# Mutational analysis of a nanobody against a phage transcriptional regulator

The target was a phage transcriptional regulator from Bacillaceae.

Target sequence: MEYKCRLRVILAEKEIKHGDFAKQINTSAAAFSSIVNNHTLPSFETTYKISEVLEMDIKEIWVRIRNDL

Starting nanobody, numbered sequentially rather than by an antibody scheme: QVQLVESGGGLVQAGGSLRLSCAASGFIFHFFIMAWFRRAPGKEREFVAAITGFRSNTYYADSVKGRFTISRDHAKNTVSLQMNSLRPEDTAVYYCAADESGRVDTDDEESYKYWGQGTRVTVSA

Co-folded model of the target and the binder:
């Protein structure tokens, strides 16, 4: 079961630069690029921070992709 | 450096209106909750209104609901408090406050890290 990260769309809608957001959540540019491109999932602590800053549930940010059956 | 500067205070007659403004700098506006608190002479500082950074959800003290409106302008990095139907009981020094979203109870003054200097509002009978 995999997850699709929606951060790119969410930040684009608010015209927020990835670098500014990465700084806000105390994450390196490289780590943030990996997260936004679906290469890695963030740590729990980083996930919690992202949810707080965006005022969004994690399910609004990472959508589960179901391909079993 | 985070800085908050209030303006717009003054003397107004009861039933009148006044608009306070808080100019904010030193942080990315979308990531911070902004609030207004006030301190009447001889009283403790009390919550008036707050607006969240990312979604702009608004919160009001019961005493000001329907009379006051908090709003924000992202282009100008300002938060405003439109105060209508003013009463003598609204006489106070009004303070702008801010902190990172998700780190505060909206109505708890001790949850806000950054404060402005205050602007005085006097409502005459």
């Amino acid at each position: 079961m995999e997850y699709k990260c929606r951060l790119r769309v969410i930040l684009a809608e608010k015209e927020i630069k990835h670098g500014d957001f990465a700084k806000q959540i105390n994450t390196s540019a490289a780590a943030f690029s990996s997260i936004v491109n679906n290469h890695t999932l963030p740590s729990f602590e980083t996930t919690y921070k992202i949810s707080e800053v965006l005022e969004m549930d994690i399910k609004e940010i990472w959508v589960r992709i179901r391909n079993d059956l | 450096q985070v800085q908050l500067v209030e303006s717009g205070g003054g003397l107004v007659q009861a039933g009148g209106s006044l608009r306070l403004s808080c100019a904010a700098s030193g942080f990315i506006f979308h990531f911070f909750i902004m609030a207004w608190f006030r301190r009447a002479p001889g009283k403790e500082r009390e919550f008036v209104a707050a607006i969240t950074g990312f979604r702009s959800n608004t919160y009001y003290a019961d005493s000001v609901k329907g009379r006051f409106t908090i709003s924000r302008d992202h282009a100008k990095n300002t938060v405003s408090l439109q105060m209508n139907s003013l009463r003598p009981e609204d006489t106070a020094v009004y303070y702008c406050a801010a902190d990172e979203s998700g780190r505060v109870d909206t109505d708890d003054e001790e949850s806000y890290k950054y404060w402005g200097q205050g602007t005085r509002v006097t409502v005459s009978a």

Structures and outcomes were computed, not measured, with each mutation judged by how a prediction model scored the interface.

## The loops around target Val53 and Glu55

The first step gave the binder serine in place of Thr52 in CDR2 and asparagine in place of Ser101 in CDR3, and was predicted to be helpful. Ser52 kept threonine's hydrogen bond to target Glu55, though not its packing. Whereas Ser101 had only grazed the target, Asn101 packed against target Val53 and Glu55, hydrogen-bonding to the Val53 backbone and to Glu55. These additions may explain the gain, although neither mutation was tested alone. This design became the parent, the basis for subsequent mutations.

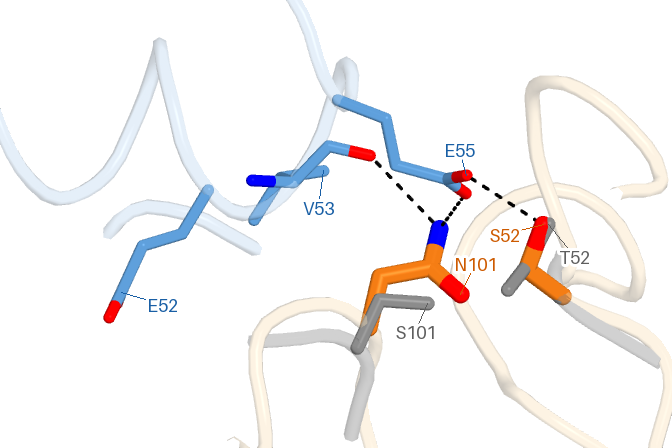
Binder Ser52 and Asn101 near target Glu52, Val53 and Glu55, with old side chains gray, new ones orange and target residues blue. Dashes in these pictures mark polar contacts in a single prediction; the text goes by what most predictions agree on, which may be fewer bonds.

Leucine in place of Asn101, with tyrosine in place of neighbouring Gly102, was inferior by the score. The variant could not be placed reliably on the target. Leucine cannot make asparagine's side-chain hydrogen bonds, and tyrosine added bulk where glycine had brushed target Glu52, so either could have contributed.

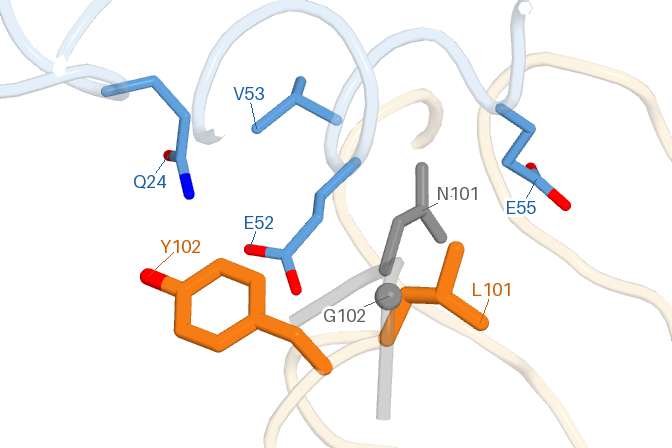
Binder Leu101 and Tyr102 with target Gln24, Glu52, Val53 and Glu55.

The next step combined glutamine in place of Phe31 in CDR1, glycine in place of Arg55 in CDR2 and histidine in place of Asn101, and was predicted to be very harmful. No dependable complex emerged. In the parent, Phe31 lay against target Ile16, Phe21, Gln24 and Val53, while Arg55 formed a salt bridge with target Glu60. Contacts from all three loops were thus put at risk together.

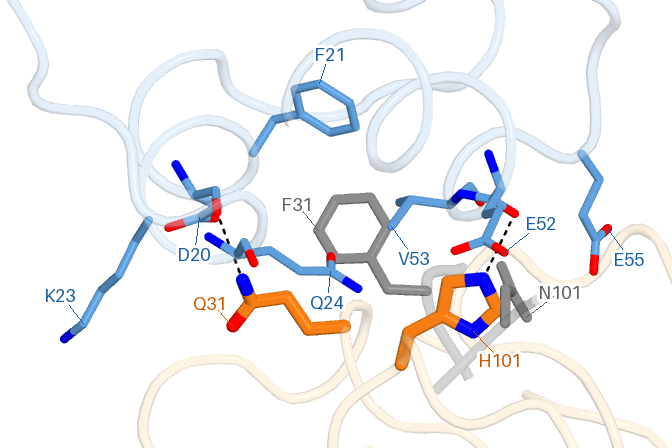
Binder Gln31 and His101 with target residues including Phe21, Gln24, Val53 and Glu55.

A variant with isoleucine in place of Gly53, phenylalanine in place of Arg55 and aspartate in place of Gly102 was far inferior by the score. Its binding mode was uncertain. Gly53 had made a backbone hydrogen bond to target Glu55, an approach that a branched side chain might obstruct. The other mutations made the binder more negative beside an acidic surface.

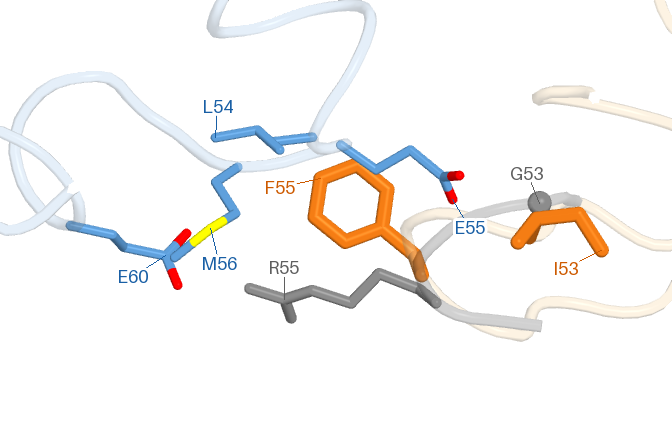
Binder Ile53 and Phe55, laid onto the parent's pose, with target Leu54, Glu55, Met56 and Glu60.

## CDR1 and the periphery of CDR3

Tyrosine in place of Phe32 in CDR1 and valine in place of Thr106 in CDR3 were together predicted to be helpful, and both were carried forward. Either ring at position 32 only skimmed target Gln24, position 106 made no lasting contact, and binder Asn101 lost its hydrogen bond to target Glu55. The contacts did not explain the improvement.

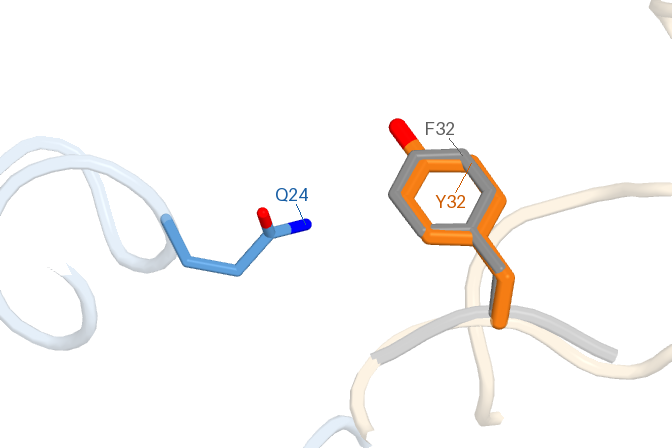
Tyrosine in place of binder Phe32, beside target Gln24.

With leucine in place of both Phe31 and Asp99, the design was inferior by the score and was set aside. Leu31 still met target Ile16, Phe21 and Gln24 and added a backbone hydrogen bond to Gln24, but no longer reached Val53. Position 99, in CDR3, stayed out of steady contact. Binder Asn57 and Asn101 gained hydrogen bonds to target Glu55, but losses elsewhere may have outweighed them: His30's packing on target Ile16, Phe54's backbone bond to target Lys14, and Glu100's salt bridge with target Lys49.

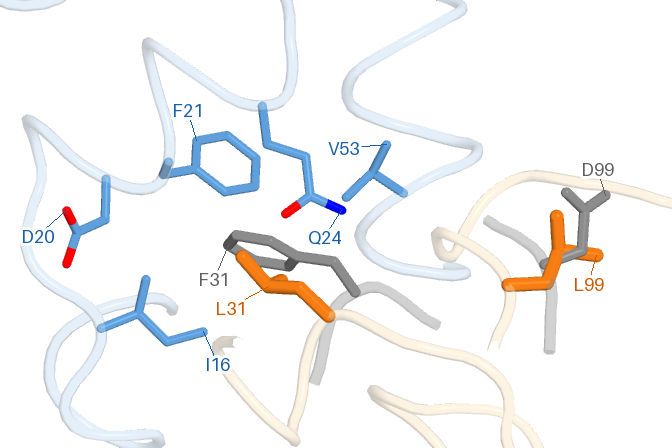
Binder Leu31 and Leu99 with target Ile16, Asp20, Phe21, Gln24 and Val53.

## CDR2 and the surface around target Lys14

Aspartate in place of Ser52, paired with isoleucine in place of Phe54, was predicted to be strongly harmful. The model found no convincing arrangement. Aspartate put a negative charge where serine had hydrogen-bonded to target Glu55, suggesting repulsion. Isoleucine removed a ring from a residue that had packed against target Ile10, Lys14, Ile16, Leu54 and Glu55.

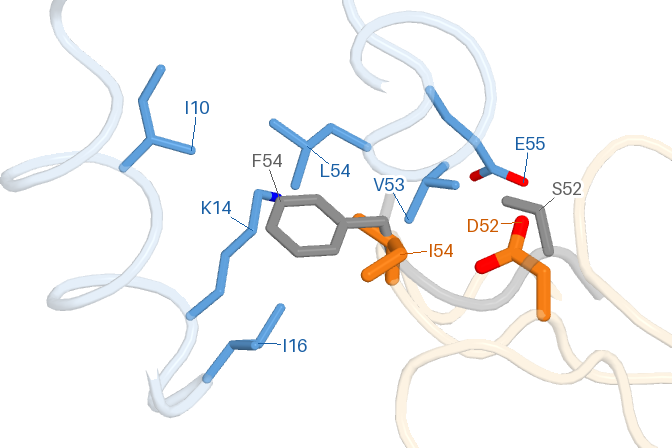
Binder Asp52 and Ile54 with target Ile10, Lys14, Ile16, Val53, Leu54 and Glu55.

Asparagine in place of Ser52 and histidine in place of Asn101 gave a design far inferior to the parent by the score. Its contacts could not be assigned. Both replacements were polar but larger, so hydrogen bonding near target Val53 and Glu55 may have depended on side-chain length and shape.

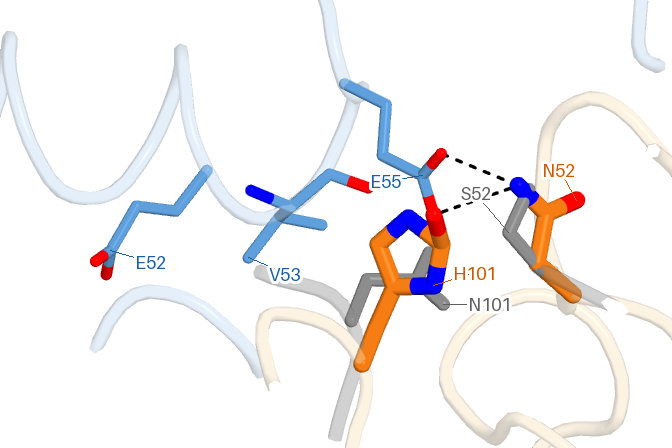
Binder Asn52 and His101 with target Glu52, Val53 and Glu55.

The following step introduced leucine in place of Phe31, valine in place of Phe54 and aspartate in place of Val104. It was superior by the score and supplied the new parent. This time Leu31 retained all of phenylalanine's packing partners, including target Val53. Val54 gave up target Ile10, Ile16 and the backbone bond to Lys14, but still packed against Lys14, Leu54 and Glu55. Position 104, in CDR3, had no stable contact before or after.

Elsewhere, binder Ile28 took over from His30 against target Ile16, and binder Glu100 gained a hydrogen bond to target Gln24 and packing on Val53. The smaller hydrophobic residues may have let the loops settle differently, although no single mutation could be credited.

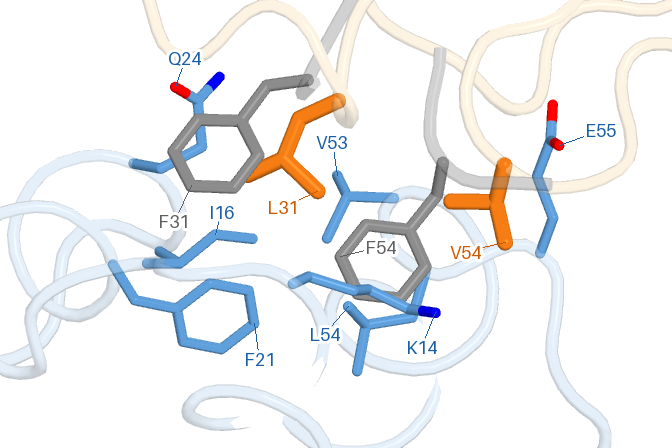
Binder Leu31 and Val54 with target Lys14, Ile16, Phe21, Gln24, Val53, Leu54 and Glu55.

In CDR1, isoleucine in place of His30 and threonine in place of Ile33 were predicted to be helpful and were retained. His30 had rested on target Lys14 alone, whereas Ile30 also reached Ile16, plausibly a better match for that nonpolar side chain. Position 33 had no consistent partner. Binder Asn101 regained its hydrogen bond to target Glu55, while Val54 lost its packing on target Lys14 and Glu100 its packing on target Val53.

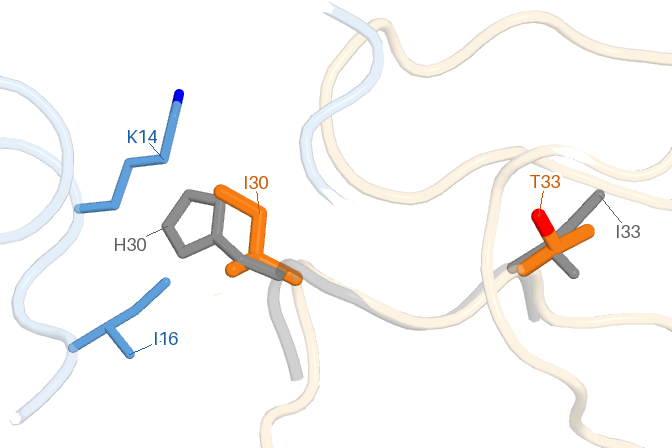
Binder Ile30 and Thr33 with target Lys14 and Ile16.

Phenylalanine in place of Val54, together with asparagine in place of Glu100, was predicted to be very harmful. The complex was poorly defined. Glu100 had bonded to target Gln24 and paired with Lys49, a salt bridge that neutral asparagine could not preserve. Phe54 had been accommodated in earlier parents, so any cost of its return presumably depended on the changed surroundings.

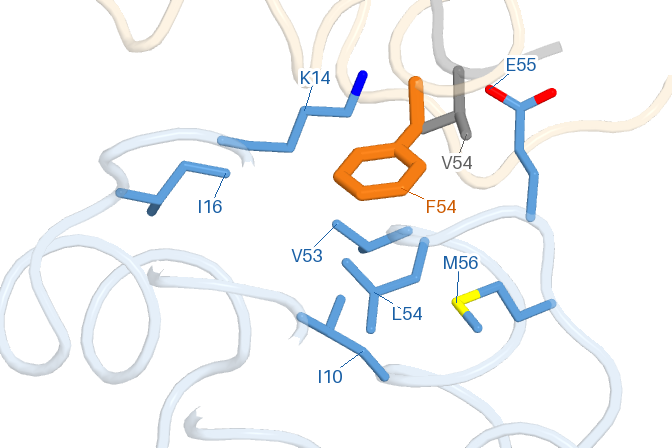
Phenylalanine in place of binder Val54, with target residues including Ile10, Lys14, Ile16, Leu54 and Glu55.

Another step put threonine in place of Ser52, phenylalanine in place of Val54 and arginine in place of Asp105, and was far inferior by the score. It yielded no trustworthy placement. Thr52 and Phe54 had both contacted target Glu55 in the starting design, and Asp105 in CDR3 had no steady contact to lose, so the contacts offered no clear explanation.

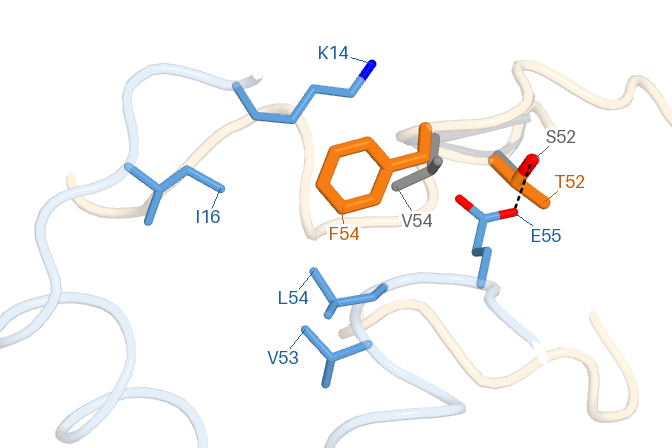
Binder Thr52 and Phe54 with target Lys14, Ile16, Val53, Leu54 and Glu55.

Histidine in place of Gly53 and tyrosine in place of Val54 were predicted to be severely harmful as a pair. The binder's orientation was unresolved. Both parent residues had made backbone hydrogen bonds to target Glu55, and adjacent rings may have crowded this close approach.

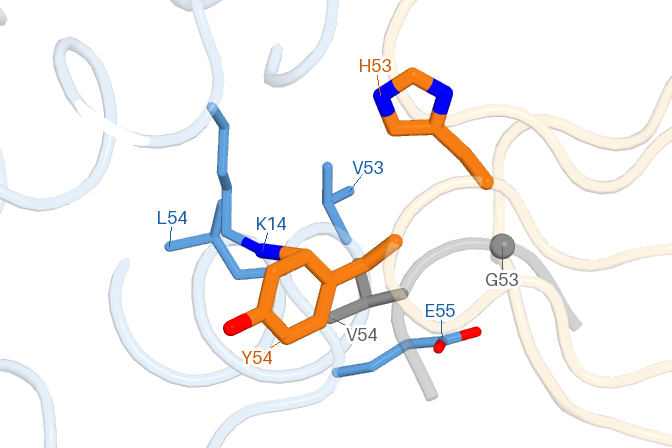
Binder His53 and Tyr54 with target Lys14, Val53, Leu54 and Glu55.

## Charged positions and the CDR1 edge

Phenylalanine in place of Ile28 in CDR1, combined with isoleucine in place of Arg55, was far inferior by the score. No reliable structure of the complex resulted. Ile28 had fitted against target Ile16 and Asp20, where a ring might sit less well, and isoleucine at position 55 could not replace the salt bridge to target Glu60.

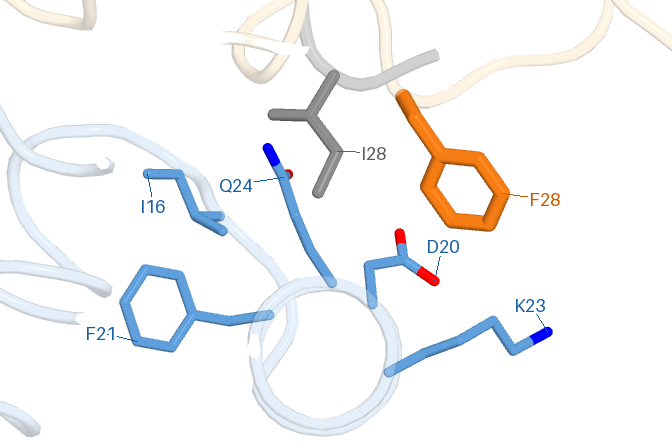
Phenylalanine in place of binder Ile28, with target Ile16, Asp20, Phe21, Lys23 and Gln24.

Within CDR3, leucine in place of Asp99 and glutamate in place of Lys113 were predicted to be helpful, and both entered the parent. Neither position touched the target steadily before or after, although binder Glu100 recovered its packing on target Val53. An indirect effect on loop shape was possible, but the contacts did not establish one.

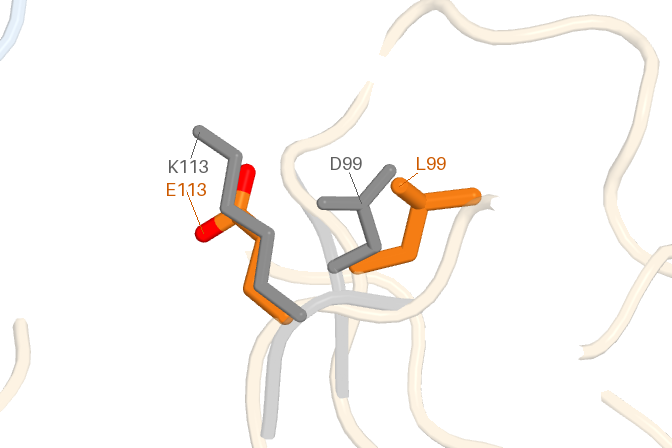
Binder Leu99 and Glu113, with no target residue near enough to be drawn.

The design carrying glutamate in place of Arg55 and serine in place of Glu100 was far inferior by the score. It could not be positioned with confidence. The mutations removed the binder's salt-bridge partners for target Glu60 and Lys49, and the new glutamate probably faced repulsion from target Glu55 and Glu60.

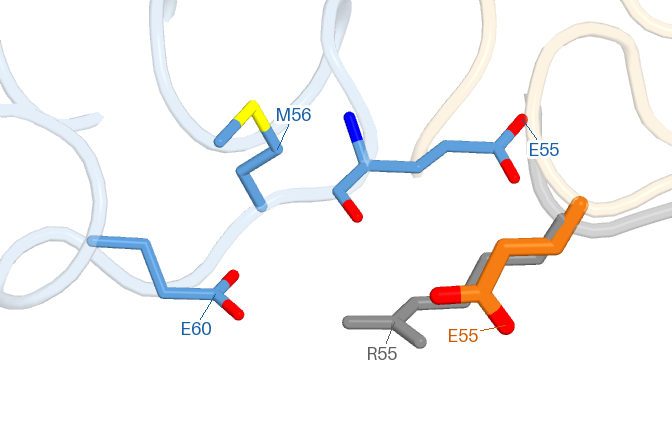
Glutamate in place of binder Arg55, with target Glu55, Met56 and Glu60.

Introducing glutamine in place of Ile30 and tyrosine in place of Asn101 was predicted to be highly harmful. The new contacts were uncertain. Glutamine brought a polar amide to the position that had covered target Lys14 and Ile16, while tyrosine may have been too large to reproduce asparagine's bond to the target Val53 backbone.

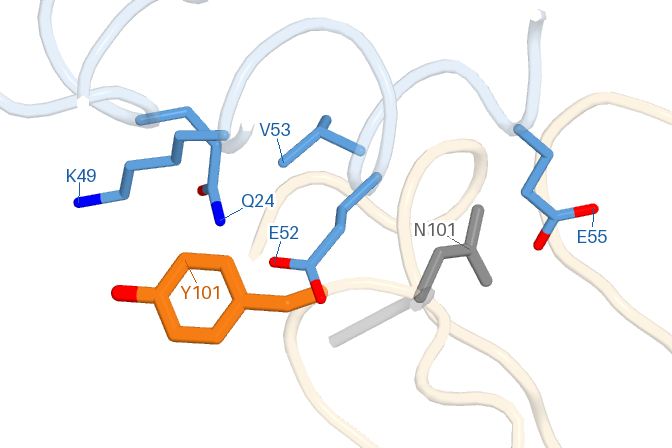
Tyrosine in place of binder Asn101, with target Gln24, Lys49, Glu52, Val53 and Glu55.

Leucine in place of Ile28 and threonine in place of Arg55 left the design inferior to the parent by the score. Leu28 preserved the packing on target Ile16 and Asp20. Thr55 still hydrogen-bonded to target Glu55 but lost arginine's packing there and its salt bridge to Glu60, which seemed the likelier cause of the decline.

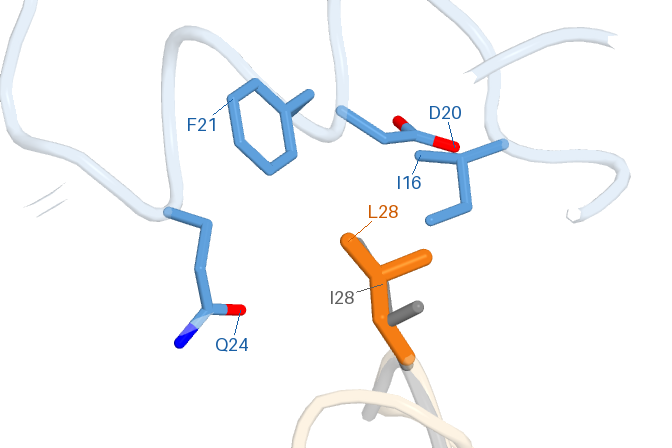
Leucine in place of binder Ile28, with target Ile16, Asp20, Phe21 and Gln24.

## The interface as a whole

The best design was the parent that acquired Leu99 and Glu113. It was far superior to the starting nanobody by the score, and its interface was predicted with confidence.

Final sequence: QVQLVESGGGLVQAGGSLRLSCAASGFIFILYTMAWFRRAPGKEREFVAAISGVRSNTYYADSVKGRFTISRDHAKNTVSLQMNSLRPEDTAVYYCAALENGRDDVDDEESYEYWGQGTRVTVSA

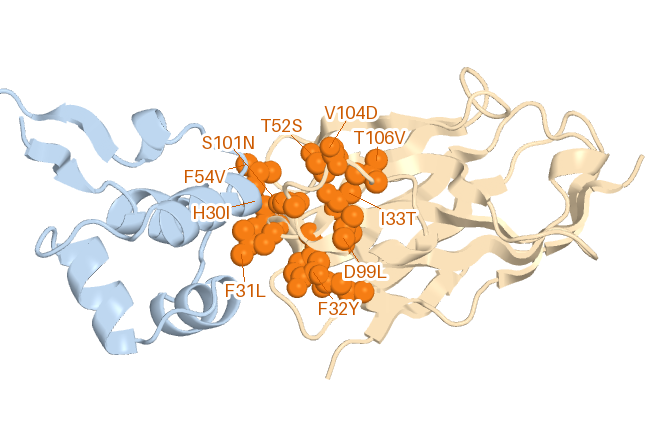
The final complex, with the target pale blue, the binder pale orange and side chains that differ from the start as orange spheres.

Because mutations were always made in combination, preferences at single positions remained inferences. Context also mattered: binder Leu31 and Leu99 were predicted to be harmful together in an early parent, yet both appeared in the final design.

In CDR1, the predictions favored aliphatic side chains (Ile28, Ile30 and Leu31) around target Ile16, with Leu31 extending to target Phe21 and Val53. Beside them, Tyr32 hydrogen-bonded to target Gln24 in the final model. In CDR2 they favored a small hydroxyl residue at 52, glycine at 53 and, in the later parents, compact valine at 54, all near target Glu55, followed by Arg55 to pair with target Glu60. In CDR3 they favored Glu100 opposite target Lys49 and Gln24, and Asn101 against the target Val53 backbone.

The changes to avoid, according to the predictions, were loss of either salt bridge, aspartate or asparagine at binder position 52, larger residues in place of Gly53 or Gly102, leucine or a ring at 101, and an aromatic residue at 54 once the surrounding loops had changed.